# Side-chain replacements in a minibinder against RuvC

The target was the bacterial crossover junction endodeoxyribonuclease RuvC.

Target sequence: MKVMGIDPGFSRTGFGIISPEGVRFGVIKGGRGPKQERMMRICEELERIMKREKPDAIILEEFYYGKNARTLSVLSELKGAIIYLAGKRKIKVYEFPASEIKKGITGNGNASKEQVNRMVKELLHIEGNIPDDASDALASAYFFMVRNDMGD

Starting binder sequence: QLPSGKILIAMQLLKVTKKIFKKAKKESKNEKEIADKLNKAIDELVKIYPGQARQISLIFQVIFAVDGYSPELIKIKAQ

Folding the sequences together gives this model.
């Protein structure tokens, strides 16, 4: 089973892919210009990755009410586009609260990005540096692999 | 890309750990009993894989926490 976590952001979108054969991860930069152009760049690259990797599942964080309304609105647009791209390719999308993923991975639902990064490296025995956006995406994927009974 | 041998072991350890946890849940009356069995299983697995004590204990802690149990009951090895 191949699981892809995505940490959406218009400046940086992190991704992490975990499979029995290995781990891949990276950051997609939205670049400069209007929101529409940045969304196109991010979505084109995500679609290329989905086509190439053919994950069985995509994992996203659920939106939480406590963020300001503008931030929630902007992230909802990108998340909706990601859900659409996955749907076109018949890839199931699963969503979990960020606090639930953090609590599972680190023991602390309010864990810092640094704490999540360190735990992901230790759990997967990754020796190199991982950008924080990519480690959050890997954490989502690992959380799903732990919770999912299909790997049994 | 070629997977590293350490990543393959991490995935195998996750699979083994999930099986041990399922058995411990079926055989236990409460959270503390489950944790005690997992802590014993960590000690046994460390004998087989002595260079991976911390990783093994962390994987058990994550599996325990993801299922809603108290992660502090799992004893983390130093190295």
């Amino acid at each position: 089973m191949k699981v892809m976590g995505i940490d959406p952001g218009f400046s940086r979108t992190g991704f992490g892919i975990i499979s029995p054969e290995g781990v891949r991860f990276g950051v997609i930069k939205g670049g400069r210009g209007p929101k529409q152009e940045r969304m196109m760049r991010i979505c084109e690259e995500l679609e290329r990755i989905m086509k190439r990797e053919k994950p069985d599942a995509i994992i996203l964080e659920e939106f939480y009410y406590g963020k300001n309304a503008r931030t929630l609105s902007v992230l909802s647009e990108l998340k909706g586009a990601i859900i659409y791209l996955a749907g076109k390719r018949k890839i199931k999308v699963y969503e979990f609260p960020a606090s639930e993923i953090k609590k599972g991975i680190t023991g602390n639902g309010n864990a810092s990005k640094e704490q999540v990064n360190r735990m992901v490296k230790e759990l997967l025995h990754i020796e190199g540096n991982i950008p924080d956006d990519a480690s959050d995406a890997l954490a989502s994927a690992y959380f799903f692999m732990v919770r999912n009974d299909m790997g049994d | 890309q070629l997977p590293s041998g350490k990543i393959l072991i991490a995935m195998q350890l996750l699979k083994v750990t999930k099986k041990i946890f399922k058995k411990a849940k079926k055989e236990s009356k409460n959270e503390k009993e489950i944790a005690d069995k997992l802590n014993k299983a960590i000690d046994e697995l460390v004998k087989i894989y002595p260079g991976q004590a911390r990783q093994i204990s962390l994987i058990f802690q994550v599996i325990f926490a993801v299922d809603g149990y108290s992660p502090e009951l799992i004893k983390i090895k130093a190295q």

All structures and effects on binding described here were computed, not measured.

## I59L

Replacing Ile59 with leucine in helix 3 of the binder was predicted to destabilize the complex. Both side chains only grazed the target's Leu123 and Tyr142, so the local contacts did not explain the result. Elsewhere, binder Met11 gained contacts, but Leu14 left the target's Tyr142, and Lys22 and Gln55 lost polar interactions. The different branching of leucine may have shifted how the helices sat. The starting sequence remained the best design so far.

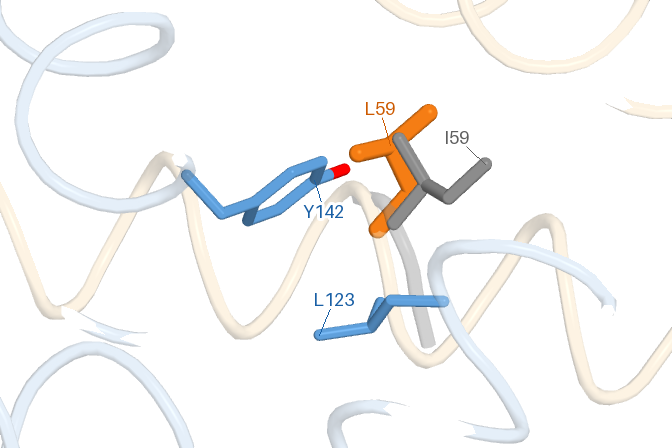
The I59L replacement near the target's Leu123 and Tyr142, with the old side chain in gray, the new one in orange and target residues in blue. Dashes in these pictures mark polar contacts in a single prediction; the text follows the consensus of the predictions, so the two can differ.

## R54K

The R54K mutant, also in helix 3, left the predicted stability essentially unchanged. Binder Arg54 had packed against the target's Glu122 and formed a salt bridge with it, while lying near the like-charged Arg118. Lysine preserved both interactions with Glu122 and avoided the close approach to Arg118. Either basic residue apparently suited this site, and the replacement was not kept.

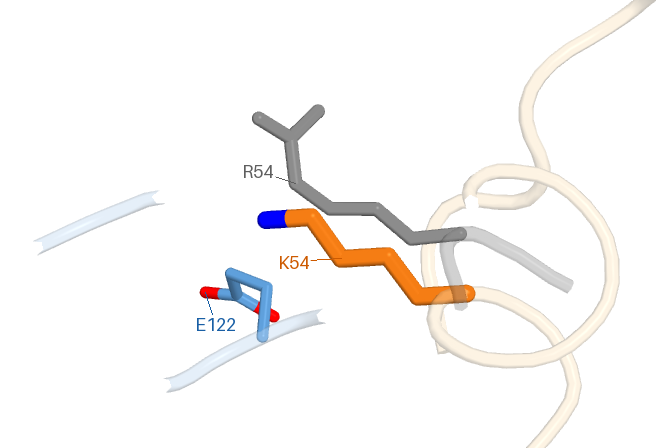
The R54K replacement beside the target's Glu122.

## K6D

Reversing a charge in helix 1 with K6D had no appreciable predicted effect. Binder Lys6 had rested on the target's His125 and formed a salt bridge with Glu127. Aspartate stayed against His125 and added a hydrogen bond to it, but placed a negative charge near Glu127. The new bond may have offset the repulsion, or the salt bridge may have been worth little, as is common for exposed ion pairs. Lys6 was retained.

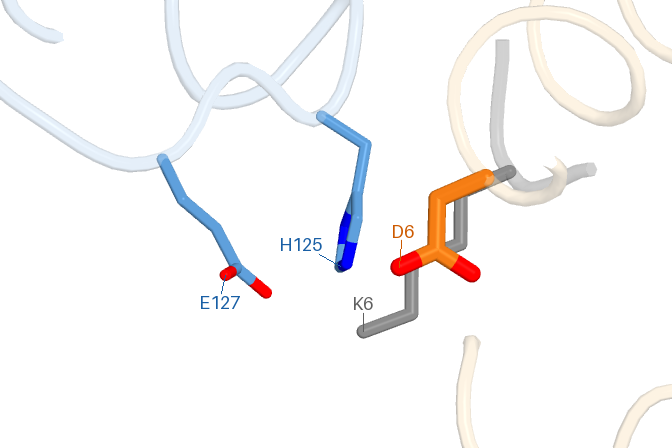
The K6D replacement with the target's His125 and Glu127.

## P3H

P3H, in the binder's N-terminal loop, was predicted neither to stabilize nor to destabilize the complex. Proline had lain against the target's Glu21. Histidine instead touched Phe25 and made a main-chain hydrogen bond with Val23 on a target strand. Binder Leu2 and Leu8 also gained contacts, while Lys22 lost its salt bridge. The loop seemed able to adopt different arrangements of similar value, and Pro3 stayed.

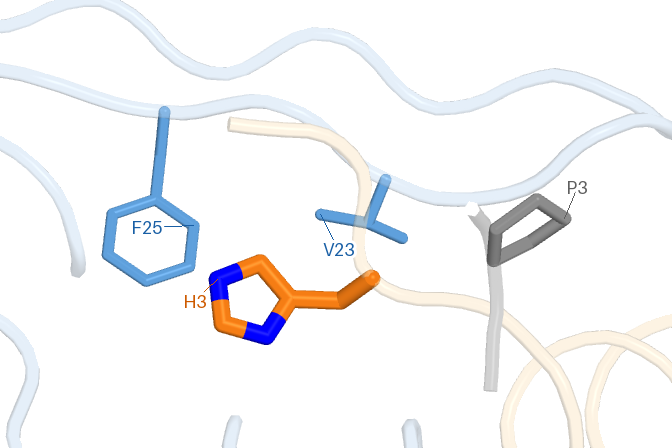
The P3H replacement near the target's Val23 and Phe25, with the old binder superimposed on the new pose.

## I7R and I59L

Combining I7R in helix 1 with I59L was predicted to destabilize the complex. Binder Ile7 had covered the target's Gly22 and Val23, whereas arginine found no lasting partner. Leu59 now packed against the target's Tyr142, and binder Lys6 lost its salt bridge. A charged side chain is a poor match for a nonpolar patch, but I59L had been unfavorable alone, so the cost of I7R was uncertain. Neither replacement was kept.

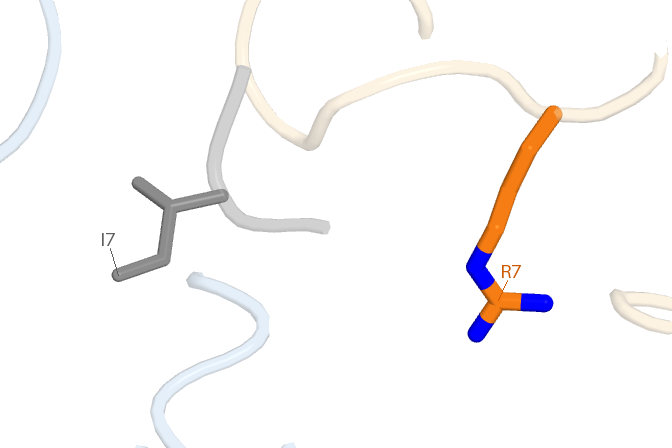
The I7R replacement, with the old binder superimposed on the new pose and no target residue close enough to be drawn.

## I59H

With I59H, the complex was predicted to be about as stable as before. Where isoleucine had made only glancing contact, histidine packed against the target's Leu123 and Tyr142, forming hydrogen bonds to the main chain of the first and to the second. However, binder Lys6 and Lys22 lost their salt bridges, and Ile7 moved off the target's Gly22. Local gains may have been cancelled by these losses. The starting sequence was still the best design so far.

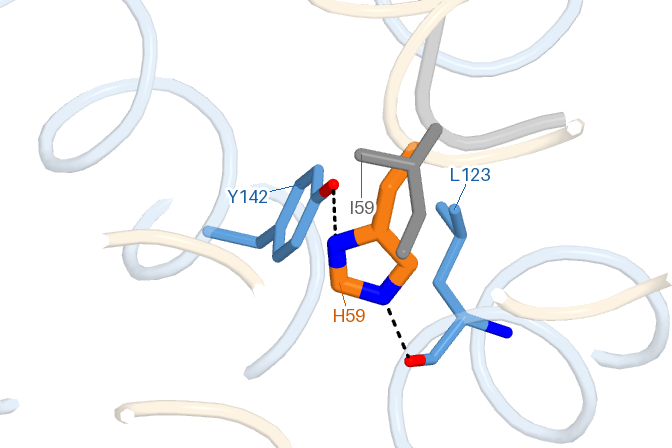
The I59H replacement with the target's Leu123 and Tyr142.

## K6Y and A10F

A mutant with two new aromatic residues in helix 1, K6Y and A10F, was predicted to destabilize the complex. Tyr6 kept contact with the target's His125 and hydrogen-bonded to it, but gave up the salt bridge to Glu127. Binder Ala10 had sat against the target's Leu124, whereas phenylalanine reached to Tyr142 and Met145. Binder Leu14 lost its own contact with Tyr142, suggesting that the ring had crowded it out, although the two replacements could not be judged separately. Both were discarded.

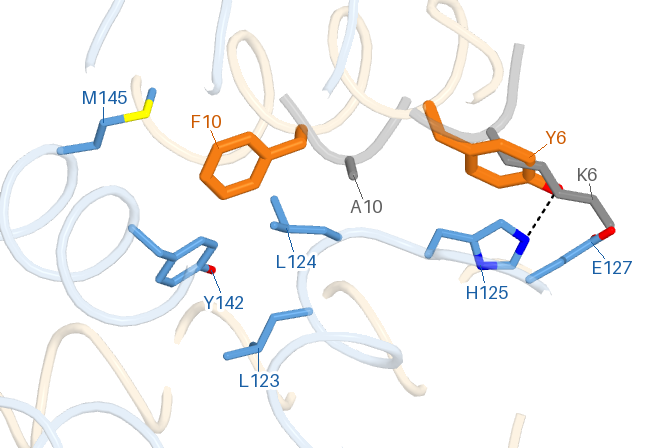
The A10F and K6Y replacements among the target's Leu123, Leu124, His125, Glu127, Tyr142 and Met145.

## M11L

The helix 1 replacement M11L was predicted to stabilize the complex. Binder Met11 had extended to the target's Ile18 and Met145, while the shorter leucine settled against Gly22, which binder Ile7 vacated. Binder Leu8 gained contact with the target's Glu21, and Lys18 with Val146. Leucine is hydrophobic like methionine but less flexible, and it may have let the helix seat more comfortably. This mutant became the best design so far, and the subsequent mutants carried Leu11.

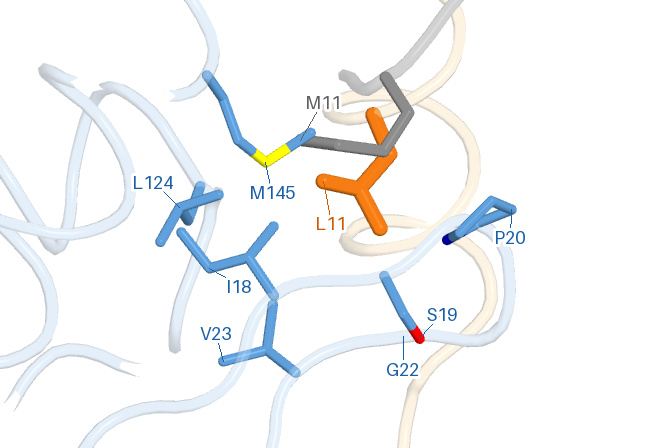
The M11L replacement surrounded by the target's Ile18, Ser19, Pro20, Gly22, Val23, Leu124 and Met145.

## I7V and A10N

Together, I7V and A10N were predicted to destabilize the complex relative to the M11L design. Shortening binder Ile7 to valine removed its contact with the target's Val23. Asn10 still touched the target's Leu124, as alanine had, and added a hydrogen bond to the main chain of Leu123. Binder Leu11 shifted from the target's Gly22 to Pro20 and Met145. Lost nonpolar contact and the cost of desolvating an amide were both plausible causes, and the pair was dropped.

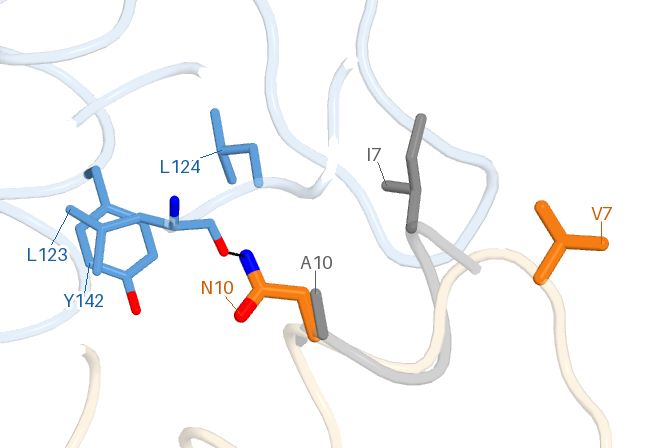
The I7V and A10N replacements near the target's Leu123, Leu124 and Tyr142, with the old binder superimposed on the new pose.

## A10Q and V62Q

Introducing two glutamines, A10Q and V62Q, was predicted to destabilize the complex severely. Gln10 exchanged alanine's contact with the target's Leu124 for a hydrogen bond to Tyr142. In helix 3, binder Val62 had nestled among the target's Ile105, Leu123 and Tyr142. Glutamine still touched the latter two and hydrogen-bonded to Tyr142 and the Ile105 main chain.

An amide gives up bonds to water when it enters a hydrophobic site, and the new bonds probably did not repay that cost. The penalty could not be assigned to either position alone, and neither replacement was kept.

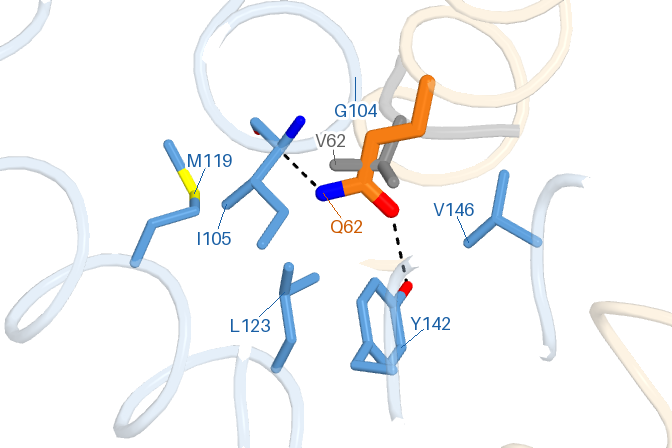
The V62Q replacement among the target's Gly104, Ile105, Met119, Leu123, Tyr142 and Val146.

## I7L and K18F

A large predicted destabilization also followed from I7L with K18F, both in helix 1. Leu7 preserved the contact with the target's Val23 and added one with Leu124. Binder Lys18 had lain against the target's Val146 and donated a hydrogen bond to the main chain of Met145. Phenylalanine, whose ring cannot make that bond, lay against Asp149 and Met150 instead. Loss of this polar anchor was a plausible explanation, though a contribution from I7L could not be excluded. The M11L design remained the best so far.

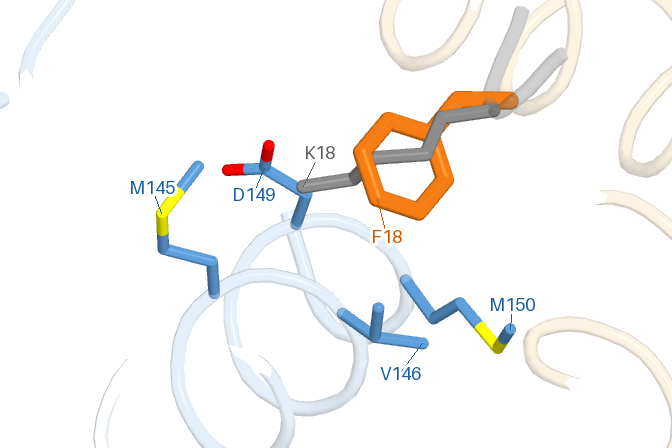
The K18F replacement with the target's Met145, Val146, Asp149 and Met150.

## L8Y and V66K

The mutant carrying L8Y in helix 1 and V66K in helix 3 was predicted to destabilize the complex. Tyr8 lost leucine's contact with the target's Glu21 and merely brushed Pro20. Binder Val66 had fitted among the target's Gly104, Phe143, Val146 and Arg147, but lysine reached only the last two. Neighboring binder Val62 also lost contact with the target's Ile105 and Tyr142. A long, charged side chain may have loosened this hydrophobic cluster, although its effect was not separated from that of L8Y. Both were set aside.

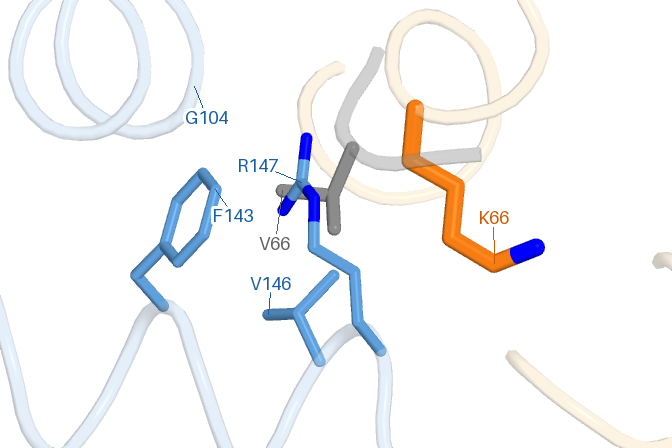
The V66K replacement with the target's Gly104, Phe143, Val146 and Arg147.

## I63S

I63S made little difference to the predicted stability. Binder Ile63, in helix 3, had leaned on the target's Val146, which the small, polar serine scarcely reached. No other contacts changed. This hydrophobic contact therefore appeared dispensable, but removing it offered no advantage, and Ile63 was retained.

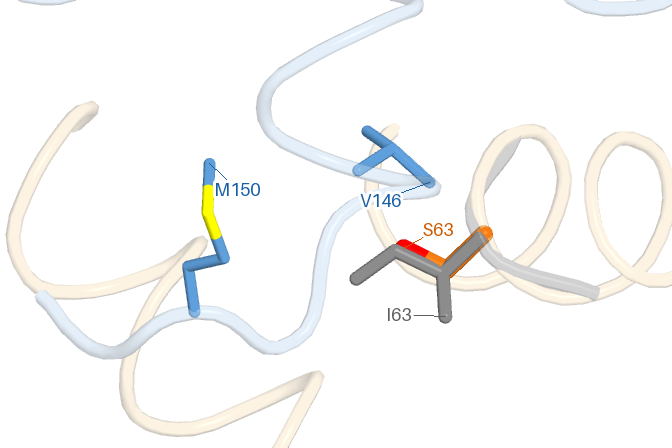
The I63S replacement near the target's Val146 and Met150.

## K22E

The charge reversal K22E in helix 1 was predicted to destabilize the complex. Binder Lys22 had formed a salt bridge with the target's Asp152, whereas glutamate made no persistent contact. With Asp149 also nearby, this target loop was acidic and probably repelled the new carboxylate. The replacement was not kept.

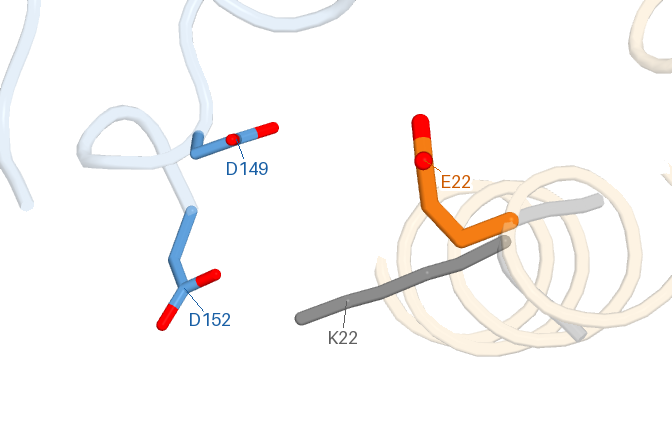
The K22E replacement near the target's Asp149 and Asp152.

## K22H

At the same position, K22H was predicted to leave stability about the same. Histidine lost the salt bridge to the target's Asp152 but formed a hydrogen bond with Asp149. Taken with K22E, this suggested that a hydrogen-bond donor was sufficient here, and that avoiding negative charge mattered more than preserving one particular ion pair. Lys22 stayed.

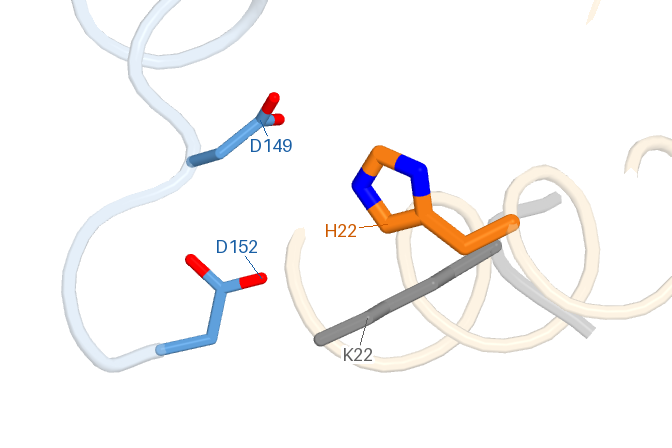
The K22H replacement near the target's Asp149 and Asp152.

## F21Y and Q55L

Pairing F21Y in helix 1 with Q55L in helix 3 was predicted to stabilize the complex. Binder Phe21 had made no sustained contact, whereas tyrosine rested against the target's Met150. Leu55 traded glutamine's hydrogen bond to the main chain of the target's Leu123 for packing against Leu123 and His125. Binder Ala10 also came against that histidine, and binder Gln52 hydrogen-bonded to it. Broader packing probably outweighed the lost bond, but neither replacement could be credited alone. Both were kept.

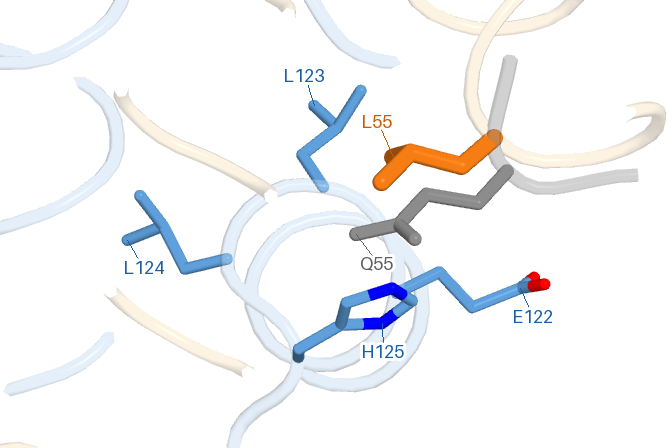
The Q55L replacement with the target's Glu122, Leu123, Leu124 and His125.

## The resulting design

The best design overall carried M11L, F21Y and Q55L. It was predicted to form a far more stable complex than the starting binder, and its interface was modelled with confidence.

Final binder sequence: QLPSGKILIALQLLKVTKKIYKKAKKESKNEKEIADKLNKAIDELVKIYPGQARLISLIFQVIFAVDGYSPELIKIKAQ

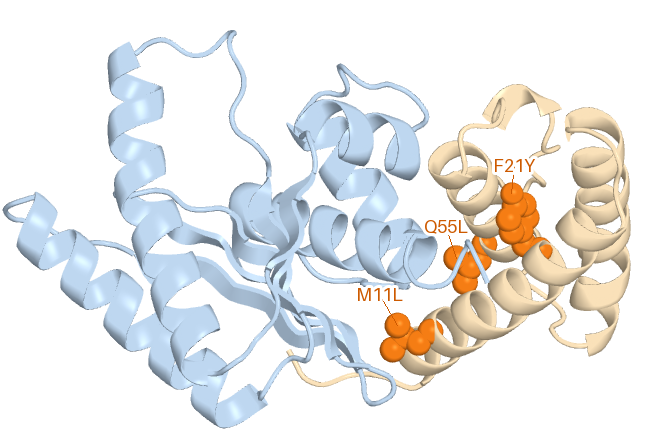
The whole final complex, with the target in pale blue, the binder in pale orange and the side chains that differ from the start as orange spheres.

## What the target wants from a binder

The predictions favored nonpolar side chains on binder helices 1 and 3 covering the target surface around Leu123, Leu124, Tyr142 and Val146. Compact Val62 and Val66 carried the helix 3 contact, supported by Leu58 and Ala65, which were never varied. On helix 1, the favored arrangement had Ile7 on the target's Val23, a small Ala10 on Leu124, Leu11 on Gly22 and Leu14 on Tyr142. Binder Tyr21 and Leu55, favored as a pair, extended the packing to the target's Met150 and His125.

Around this core, the predictions favored lysine at binder position 18 to bond with the target's main chain, either basic residue at 54 opposite Glu122, and lysine or histidine at 22 facing the acidic loop. Positions 3, 6 and 63 each tolerated a very different side chain, and position 59 accepted histidine.

The replacements to avoid were glutamate at 22 and leucine at 59. Larger residues at 10, polar or charged ones at 62 and 66, phenylalanine at 18, tyrosine at 8 and changes at 7 were also disfavored, though only as parts of double mutants. Added hydrogen bonds were not enough to improve predicted binding, particularly when they came at the expense of hydrophobic packing.